# Side chains at a minibinder interface with ketopantoate hydroxymethyltransferase

An aspartate stands out on this face of the target, 3-methyl-2-oxobutanoate hydroxymethyltransferase from Bacillales. It places a negative charge just ahead of an accessible β-strand, beside a largely hydrophobic patch. Every structure and binding outcome here comes from computation, and nothing has been measured.

Target sequence: GRVFPTIPIRREGGEGVFESIRALTLGGIPVVSHLGLTPQSVGVLGGYKVQGKDEQSAKKLIEDSIKCEEAGAMMLVLECVPAELTAKIAEMLSIPVIGIGAGVKADGQVLVYHDIIGHGVERTPKFVKQYTRIDETIKTAISGYVHDVRHRAFPEQKHSFQMNQTVLDGLYGGK

Starting binder, 65 residues: MSERRRERKLRPLRRFASLLKRRRGSIYFDDDDSISVIPFDEDDDQALFIIHFGGIIYVFYVNLR

Folding the sequences together gives this model.
């Protein structure tokens, strides 16, 4: 079988990360870098905490953003970053800066699909907008199916296969 | 945003889009992970990306206007 090339890989902080981004991009693999609050950092930090609010952490985030770009990332995702800091970073970089919980002045936005459609999620972070509640649509469909089976409204003849009456009449030995 | 900055930001997106055209808009790199692009309009400065990675589906929309 054919081995497919790798695709953009989201990378989370740490100095070894920049070397990994460079190696991947030199190998022709597009990389999407990710800074701020990351899935790994959420576990360590115990929830959603805004990153880069003080001067030192803001400077660090700017420095790391530049390093991601210099390493060859095609895009940078900022998560849970003050909107004003995102705007500054987006103005400084030559790659798209994409936000999630990072304000409107990014070059774009990212959300998780299931959060957008309301599938399997009872609570979402404040920065998520839910565009539909597909769980409700699913429940309505299943309830309708159950109702129809319970009342013998489904299946109809068009959903069924029929047997010729002559064949049916002969089933017990043709007698 | 200045036109020079917009053009520089478009370069990686165009490179990525060119790679995806060879794969009918999608790239698969194992059984569970994939990336696809759904063009949303004909302008070069906007793009929709769908990335399936680590069991999560990420929806990116880039708008450089």
């Amino acid at each position: 079988g054919r081995v497919f090339p790798t695709i953009p890989i989201r990378r989370e902080g740490g100095e070894g990360v920049f070397e990994s981004i460079r190696a991947l991009t030199l190998g022709g693999i597009p990389v999407v870098s990710h800074l701020g609050l990351t899935p790994q950092s959420v576990g360590v930090l115990g929830g959603y905490k805004v990153q880069g609010k003080d001067e030192q952490s803001a400077k660090k985030l700017i420095e790391d953003s530049i390093k991601c770009e210099e390493a060859g990332a095609m895009m940078l995702v900022l998560e849970c970053v003050p909107a004003e800091l995102t705007a500054k970073i987006a103005e400084m970089l030559s790659i798209p800066v994409i936000g999630i919980g990072a304000g409107v002045k990014a070059d774009g936005q990212v959300l998780v699909y299931h959060d957008i459609i309301g599938h399997g999620v009872e609570r979402t972070p404040k920065f998520v907008k839910q565009y539909t509640r597909i769980d409700e649509t699913i429940k309505t469909a299943i309830s309708g199916y159950v109702h129809d089976v319970r009342h013998r409204a489904f299946p109809e003849q068009k959903h069924s296969f029929q047997m010729n009456q002559t064949v049916l009449d002969g089933l017990y030995g043709g007698k | 945003m200045s036109e020079r900055r917009r053009e520089r930001k478009l370069r990686p997106l165009r490179r990525f889009a060119s790679l995806l055209k060879r794969r009918r808009g999608s790239i698969y790199f194992d059984d569970d992970d994939s990336i696809s692009v759904i063009p949303f309009d004909e302008d070069d400065d906007q793009a929709l990306f769908i990335i399936h990675f680590g069991g999560i589906i990420y929806v990116f929309y880039v708008n450089l206007r």

That aspartate is target D107. The binder's fourth strand pairs with the target backbone from there to Y113, while its helix lies across target P30, M74, M75 and the E91 to P96 stretch. All mutations are in the binder. Each variant is built on, and compared with, the baseline, meaning the best design so far.

## 1. K9N+P12F+L13K+I56A

On the binder's helix, K9 forms a salt bridge with target D107 and hydrogen bonds to the backbone of target A90 and I95. P12 touches target M74, and L13 meets target M75 and P96. On the fourth strand, I56 contacts target V112.

The binder is now predicted to bind far less readily, and no reliable complex emerges. Removing a salt bridge while putting a charge against a greasy patch could explain this, but no mutation is tested alone.

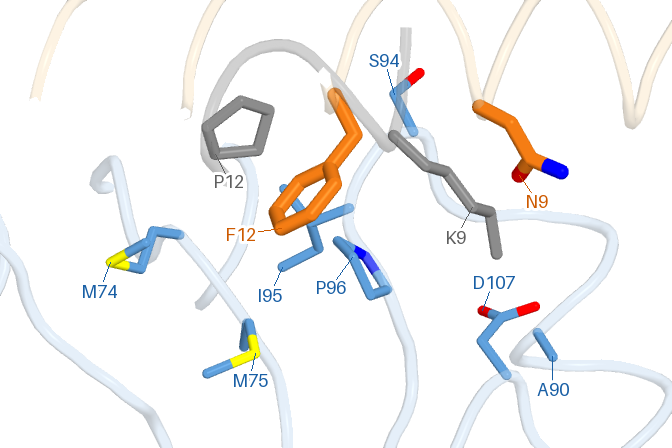
K9N and P12F near target M74, P96 and D107, with old side chains in gray, new ones in orange and target residues in blue. Only one of the repeated predictions is pictured each time, with dashes for its possible hydrogen bonds; only those that persist from model to model count as bonds in the text.

## 2. K9F+V62I

Besides its polar contacts, K9 lies along target S94 to P96. V62, on the fourth strand, only grazes target M75 and I98.

This binder is expected to bind more weakly than the baseline. I62 reaches both residues and F9 rests against target P96 and D107, but the lysine's salt bridge and hydrogen bonds vanish and the pose moves. Extra hydrophobic contact apparently does not make up for them.

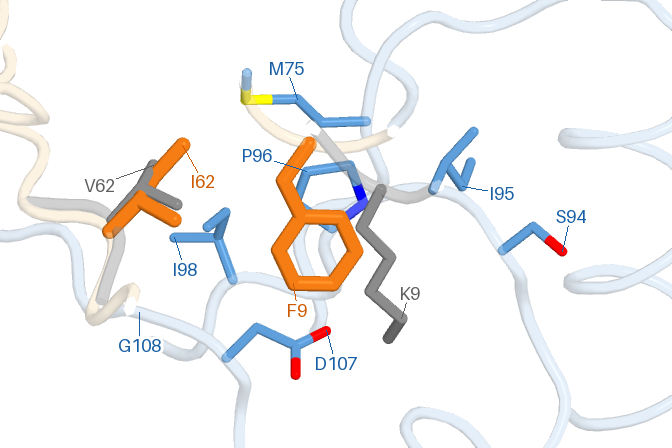
K9F and V62I beside target M75, P96, I98 and D107.

## 3. L13V+R23E+F60Q+Y61N

L13 touches target M75 and P96, while helix residue R23 has no consistent partner. On the fourth strand, F60 sits among target V32, M75, V77, I98 and V110, and Y61 pairs its backbone with target Q109.

The variant behaves as a severely compromised binder in the prediction, with no dependable pose. F60Q is a natural suspect because it puts a polar amide in a hydrophobic pocket, though the other mutations may contribute.

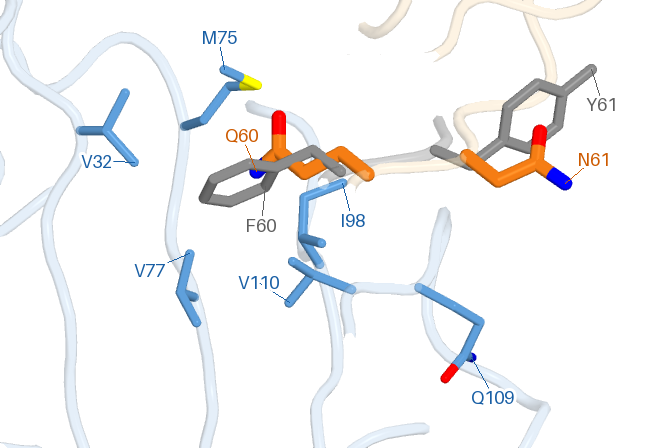
F60Q and Y61N near target M75, I98, Q109 and V110.

## 4. I27L+I56Y

I27, on the binder's first strand, makes no lasting target contact. I56 leans on target V112.

The pair seems to leave predicted affinity intact. L27 picks up target V3, while Y56 only brushes V112. Either these contacts matter little, or the gain and loss cancel.

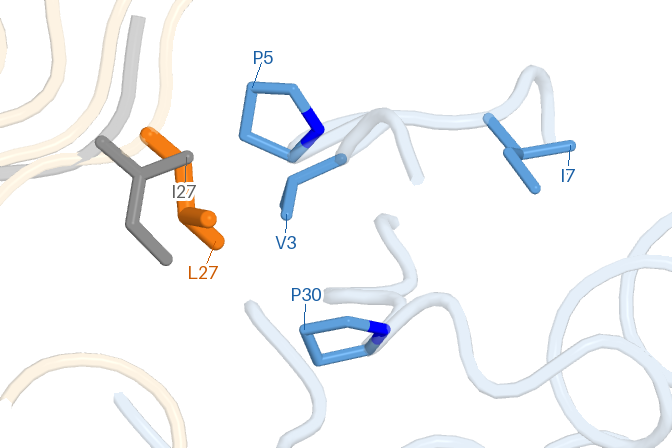
I27L near target V3, P5, I7 and P30.

## 5. Y28F+F29I+I56N+V59N

On the first strand, Y28 has no stable partner and F29 touches target T6. I56 meets target V112, and V59 pairs with the backbone of target L111 while its side chain rests against Y113 and I116.

Against the baseline, this variant likely loses on predicted binding. I29 lets go of T6, N56 still reaches V112, and N59 keeps the pairing and I116 but loses Y113. Asparagine suits both β-strands and hydrophobic neighbours poorly, which may account for the drop.

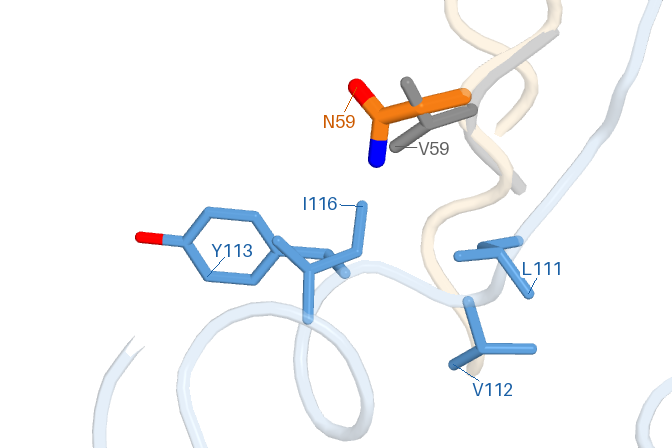
V59N beside target L111, V112, Y113 and I116.

## 6. F16Y+V59Y

Helix residue F16 covers target P30 and M74, and V59 faces target Y113 and I116.

The change seems to hurt predicted binding badly. Both tyrosines keep their predecessors' partners, and only binder L19's contact with target P30 is lost. The contacts do not explain so large a fall, though extra bulk or an awkwardly buried hydroxyl might.

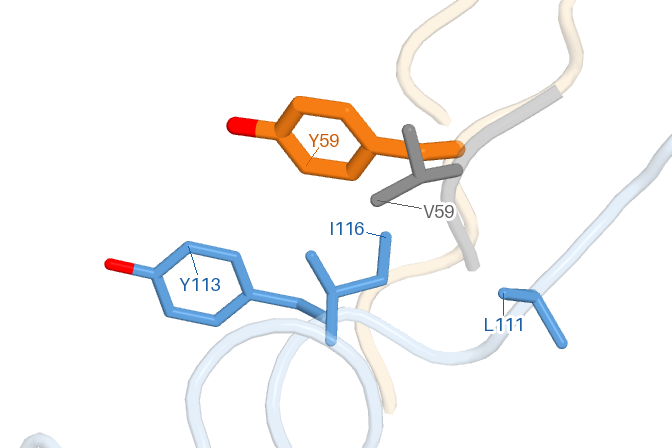
V59Y next to target L111, Y113 and I116.

## 7. R5K+F16W+V59A+Y61F

R5, early in the helix, hydrogen bonds to the backbone of target E91. F16 covers target P30 and M74, V59 meets target Y113 and I116, and Y61 pairs with target Q109.

The binder is predicted to bind about as readily as before. K5 keeps the hydrogen bond, and W16 trades P30 for target T6 and M75. A59 and F61 preserve the strand pairing, though alanine gives up the side-chain contacts. A gain elsewhere could be masking that loss.

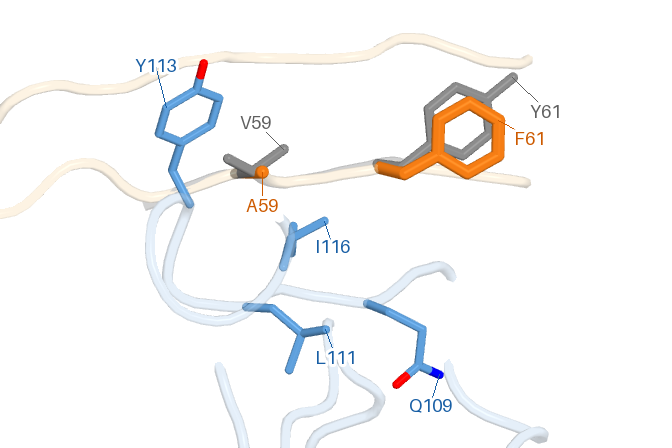
V59A and Y61F along target Q109, L111, Y113 and I116.

## 8. F16L+F29L

F16 lies over target P30 and M74, and F29 touches target T6.

This binder is expected to bind about as strongly as the baseline. L16 retains only M74, and L29 moves to target R2. Neither aromatic ring appears essential at this stage.

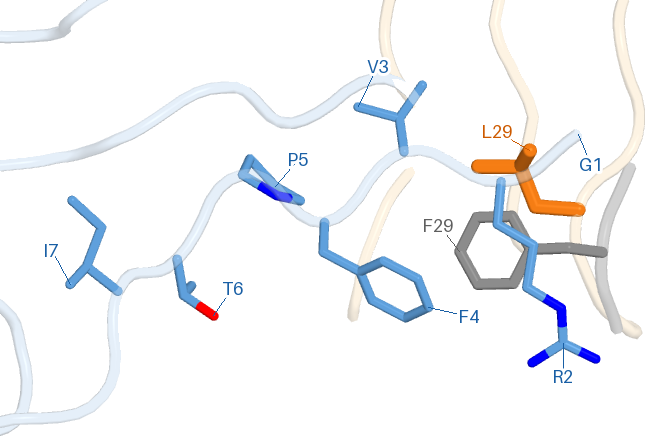
F29L beside the target's N-terminal stretch, G1 to I7.

## 9. I27A+D30N+H52E+N63E

I27, loop residue D30 and third-strand H52 have no regular target contacts. N63 pairs its backbone with target D107.

In the model, the variant behaves as roughly equivalent to the baseline. E63 keeps the pairing, which needs no particular side chain, and E52 skims target F4. Binder P12 also swaps target M74 for I95 and P96, with no evident net benefit.

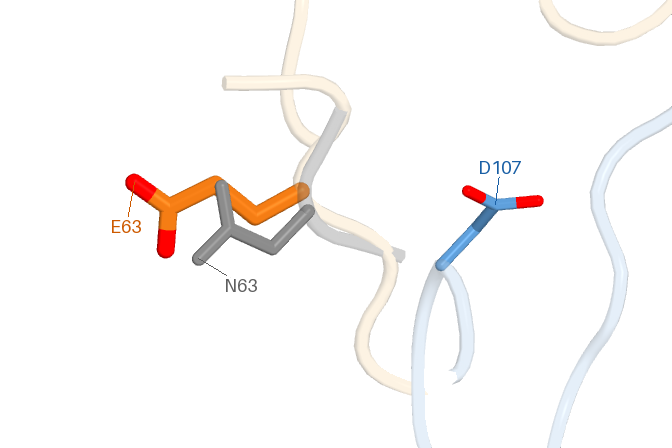
N63E beside target D107.

## 10. R5K+F60R

R5 contacts target E91, and F60 occupies the pocket lined by target V32, M75, V77, I98 and V110.

The pair seems to diminish predicted affinity sharply, leaving no trustworthy pose. R5K appears in variant 7 without apparent harm, so F60R is the likelier cause. Burying a charge among nonpolar side chains is costly, which fits the suspicion about F60Q.

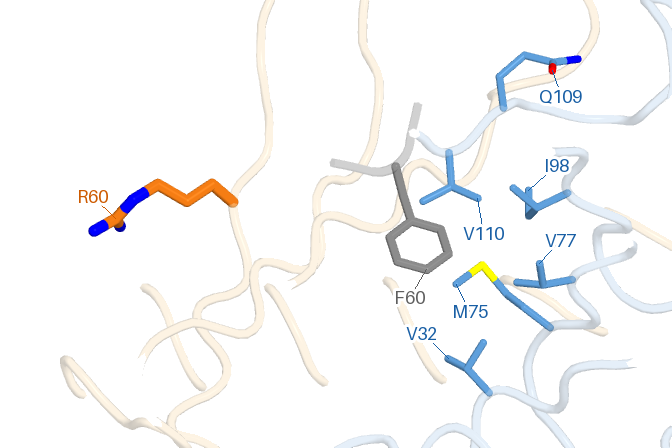
F60R laid onto the earlier design's pose, among target V32, M75, V77, I98 and V110.

## 11. I27A+F60M

I27 has no settled partner, while F60 fills that same hydrophobic pocket.

Against the baseline, this variant likely wins on predicted binding, and both mutations carry forward. M60 contacts target M75, I98 and V110, though not V32 or V77. On the helix, P12 moves to target I95 and P96, and R15 reaches target M74.

Variant 9 has both I27A and those helix contacts without a gain, which points toward F60M without proving it. Methionine stays nonpolar, and may adapt to the pocket better than a rigid ring.

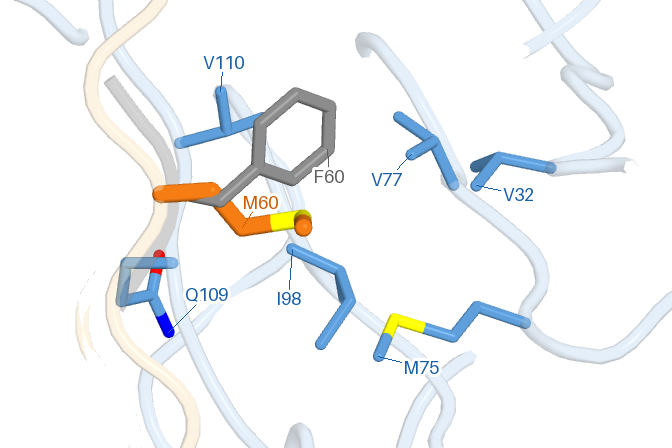
F60M among target V32, M75, V77, I98 and V110.

## 12. P12V+V59I

P12 now touches target I95 and P96, while V59 rests against target Y113 and I116.

The change seems to help predicted binding, so this becomes the baseline. V12 adds target M74, and I59 keeps the same partners with a slightly larger side chain. Binder R5 gains contact with target M92 and L93, although R8 and K9 give up some hydrogen bonding.

Replacing proline restores a backbone NH and may steady the helix, while isoleucine may fit more snugly. The two effects cannot be separated here.

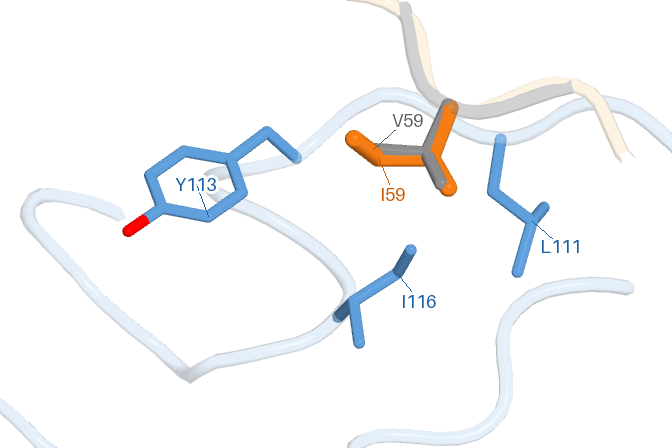
V59I against target L111, Y113 and I116.

## 13. R5K+Y28V

R5 hydrogen bonds to the backbone of target E91 and lies along M92 and L93. Y28 only grazes target R2.

The binder is predicted to bind much as before. K5 hydrogen bonds to the backbone of target M92 instead and touches L93 and S94, while V28 finds no partner. Either long, basic side chain seems able to reach a carbonyl here.

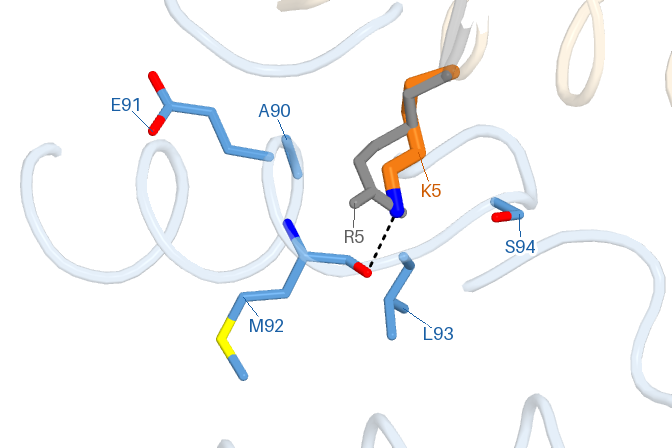
R5K beside target A90 to S94.

## 14. K9L+I59A

K9 holds the salt bridge to target D107 and a hydrogen bond to the backbone of target A90. I59 covers target Y113 and I116.

This binder is expected to bind more weakly than the baseline. L9 keeps only packing against target P96 and D107, and A59 keeps only its backbone pairing. Binder R5 takes over the bonds to A90 and D107, but abandons target E91 and M92. As in variant 2, losing the lysine may be costly, though the alanine could share the blame.

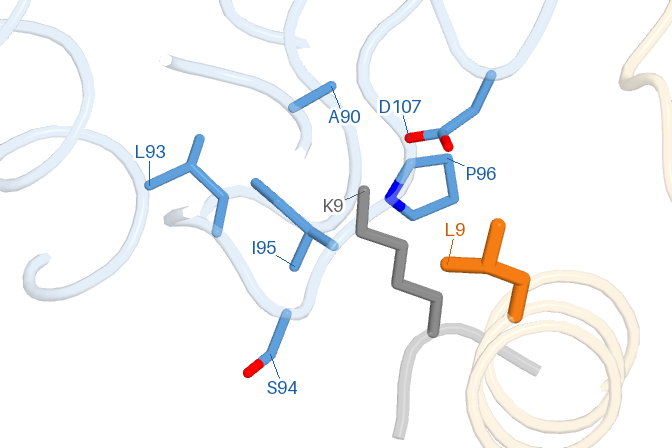
K9L near target A90, S94, P96 and D107.

## 15. R5K+D31G+S34P+I57L

R5 runs along target E91 to L93. Loop residue D31 and second-strand S34 make no sustained contact, and I57 both pairs with and leans on target Y113.

The variant behaves as an improved binder in the prediction, and all four mutations are kept. K5 hydrogen bonds to target S94 and the M92 backbone, and L57 retains Y113. G31 comes just within reach of target V17, S20, I21 and L24, while P34 stays clear.

R5K brings no gain in variant 13, so the other mutations probably matter. Glycine and proline may reshape the loop region and let it approach the target.

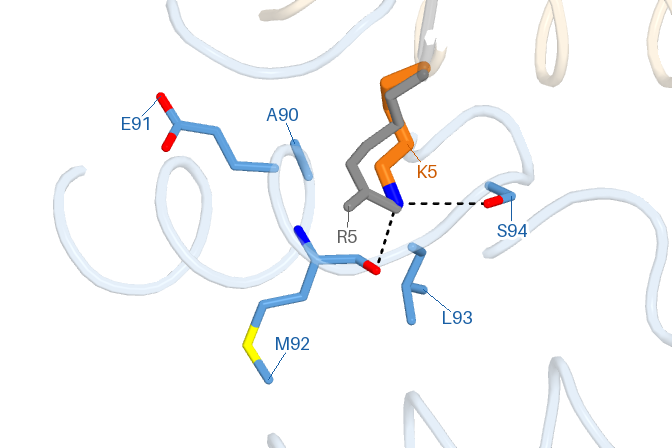
R5K next to target E91, M92, L93 and S94.

## 16. R23N+D32I

R23 now touches target I29. D32, on the binder's second strand, has no consistent contact.

The pair seems to enhance predicted affinity and becomes the baseline. N23 hydrogen bonds to the backbone of target G28, and I32 lightly brushes target V17. Binder L20 also reaches target P30, and binder D30 forms a salt bridge with target R10. A shorter polar residue at 23 and one less negative charge near V17 may together seat this edge better.

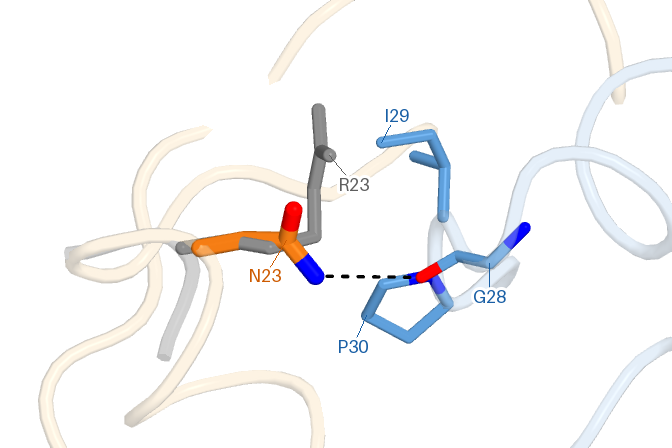
R23N near target G28, I29 and P30.

## 17. Y28V+L57I

By now binder Y28 lies against target L24 and I29 and pairs its backbone with target P30 and V32. L57 contacts target Y113.

Against the baseline, this variant likely loses on predicted binding. Both new residues keep those contacts, but binder L20 loses target P30, and D30 loses target R10 and V17. Y28V, tolerated in variant 13, may matter now that the position is engaged, or the return to I57 may be responsible.

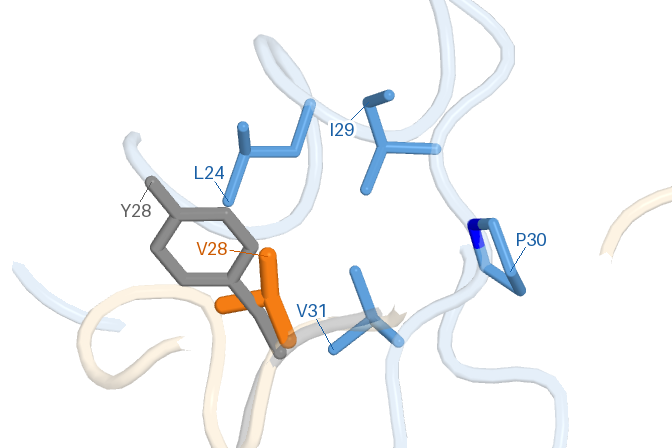
Y28V beside target L24, I29, P30 and V31.

## 18. S26K+N63E

S26, on the first strand, skims target I29 and P30. N63 pairs with the backbone of target D107.

The change seems to do essentially nothing to predicted binding. K26 stays peripheral and E63 preserves the pairing, again suggesting that the backbone is what counts at 63.

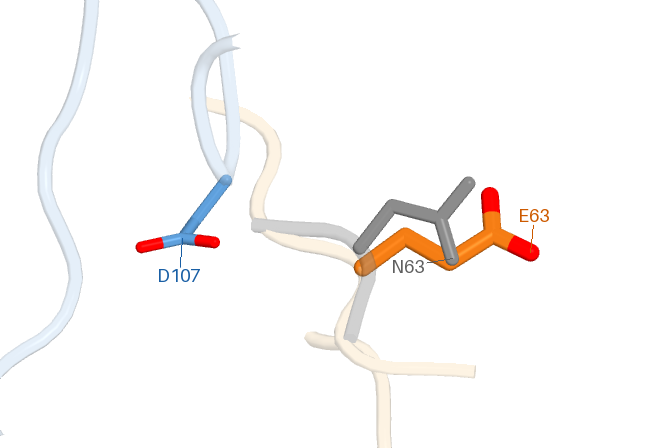
N63E next to target D107.

## 19. E7R+V12A+Y28R+I59V

Helix residue E7 has no steady partner, while V12 contacts target M74, I95 and P96. Y28 pairs and packs along target L24 and I29 to V32, and I59 meets target Y113 and I116.

The binder is now predicted to bind less readily. The pose shifts, A12 retains only P96, and R28 loses both packing and pairing. R7 stays unengaged and V59 keeps its partners, so the losses at 12 and 28 are the more plausible causes.

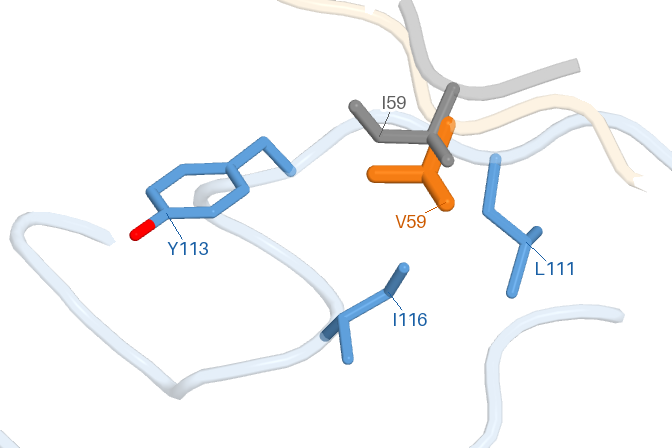
I59V beside target L111, Y113 and I116.

## What this target wants

The best design overall is variant 16, which carries R5K+P12V+R23N+I27A+D31G+D32I+S34P+I57L+V59I+F60M. Its modelled interface is confident, and it is predicted to bind far better than the start.

Final binder: MSERKRERKLRVLRRFASLLKRNRGSAYFDGIDPISVIPFDEDDDQALFIIHFGGILYIMYVNLR

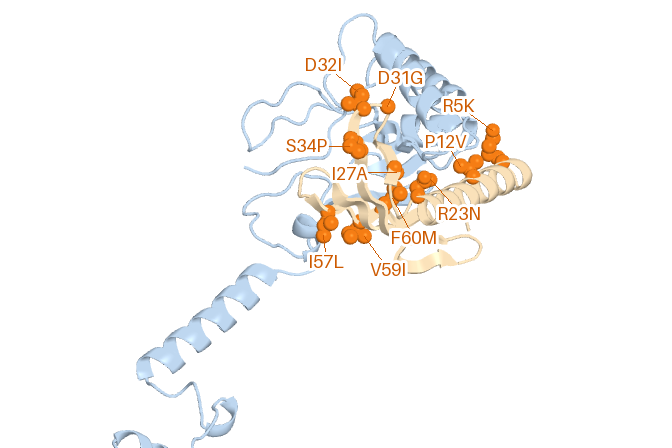
The whole final complex, with the target in pale blue, the binder in pale orange and side chains that differ from the start as orange spheres.

The predictions favor a binder that pairs with two target strands. Binder positions 57, 59, 61 and 63 follow target Y113 back to D107, while positions 28 and 30 engage target P30 and V32. Position 60 needs a hydrophobic side chain for the pocket at target M75, I98 and V110, with methionine in the best design. Isoleucine or valine suits 59, and tyrosine is the preferred choice at 28 once that strand is engaged.

On the helix, the models favor lysine at 9 for target D107, lysine or arginine at 5 for nearby carbonyls, and hydrophobic residues at 12 and 16 around target M74. N23 and D30 add polar contacts with target G28 and R10. Positions 26, 27 and 63 appear forgiving.

Avoid polar or charged residues at 60, since both such variants lose a reliable pose. Replacing K9, or putting asparagine or tyrosine at 59, also goes with weaker predicted binding, although each is seen only alongside other mutations.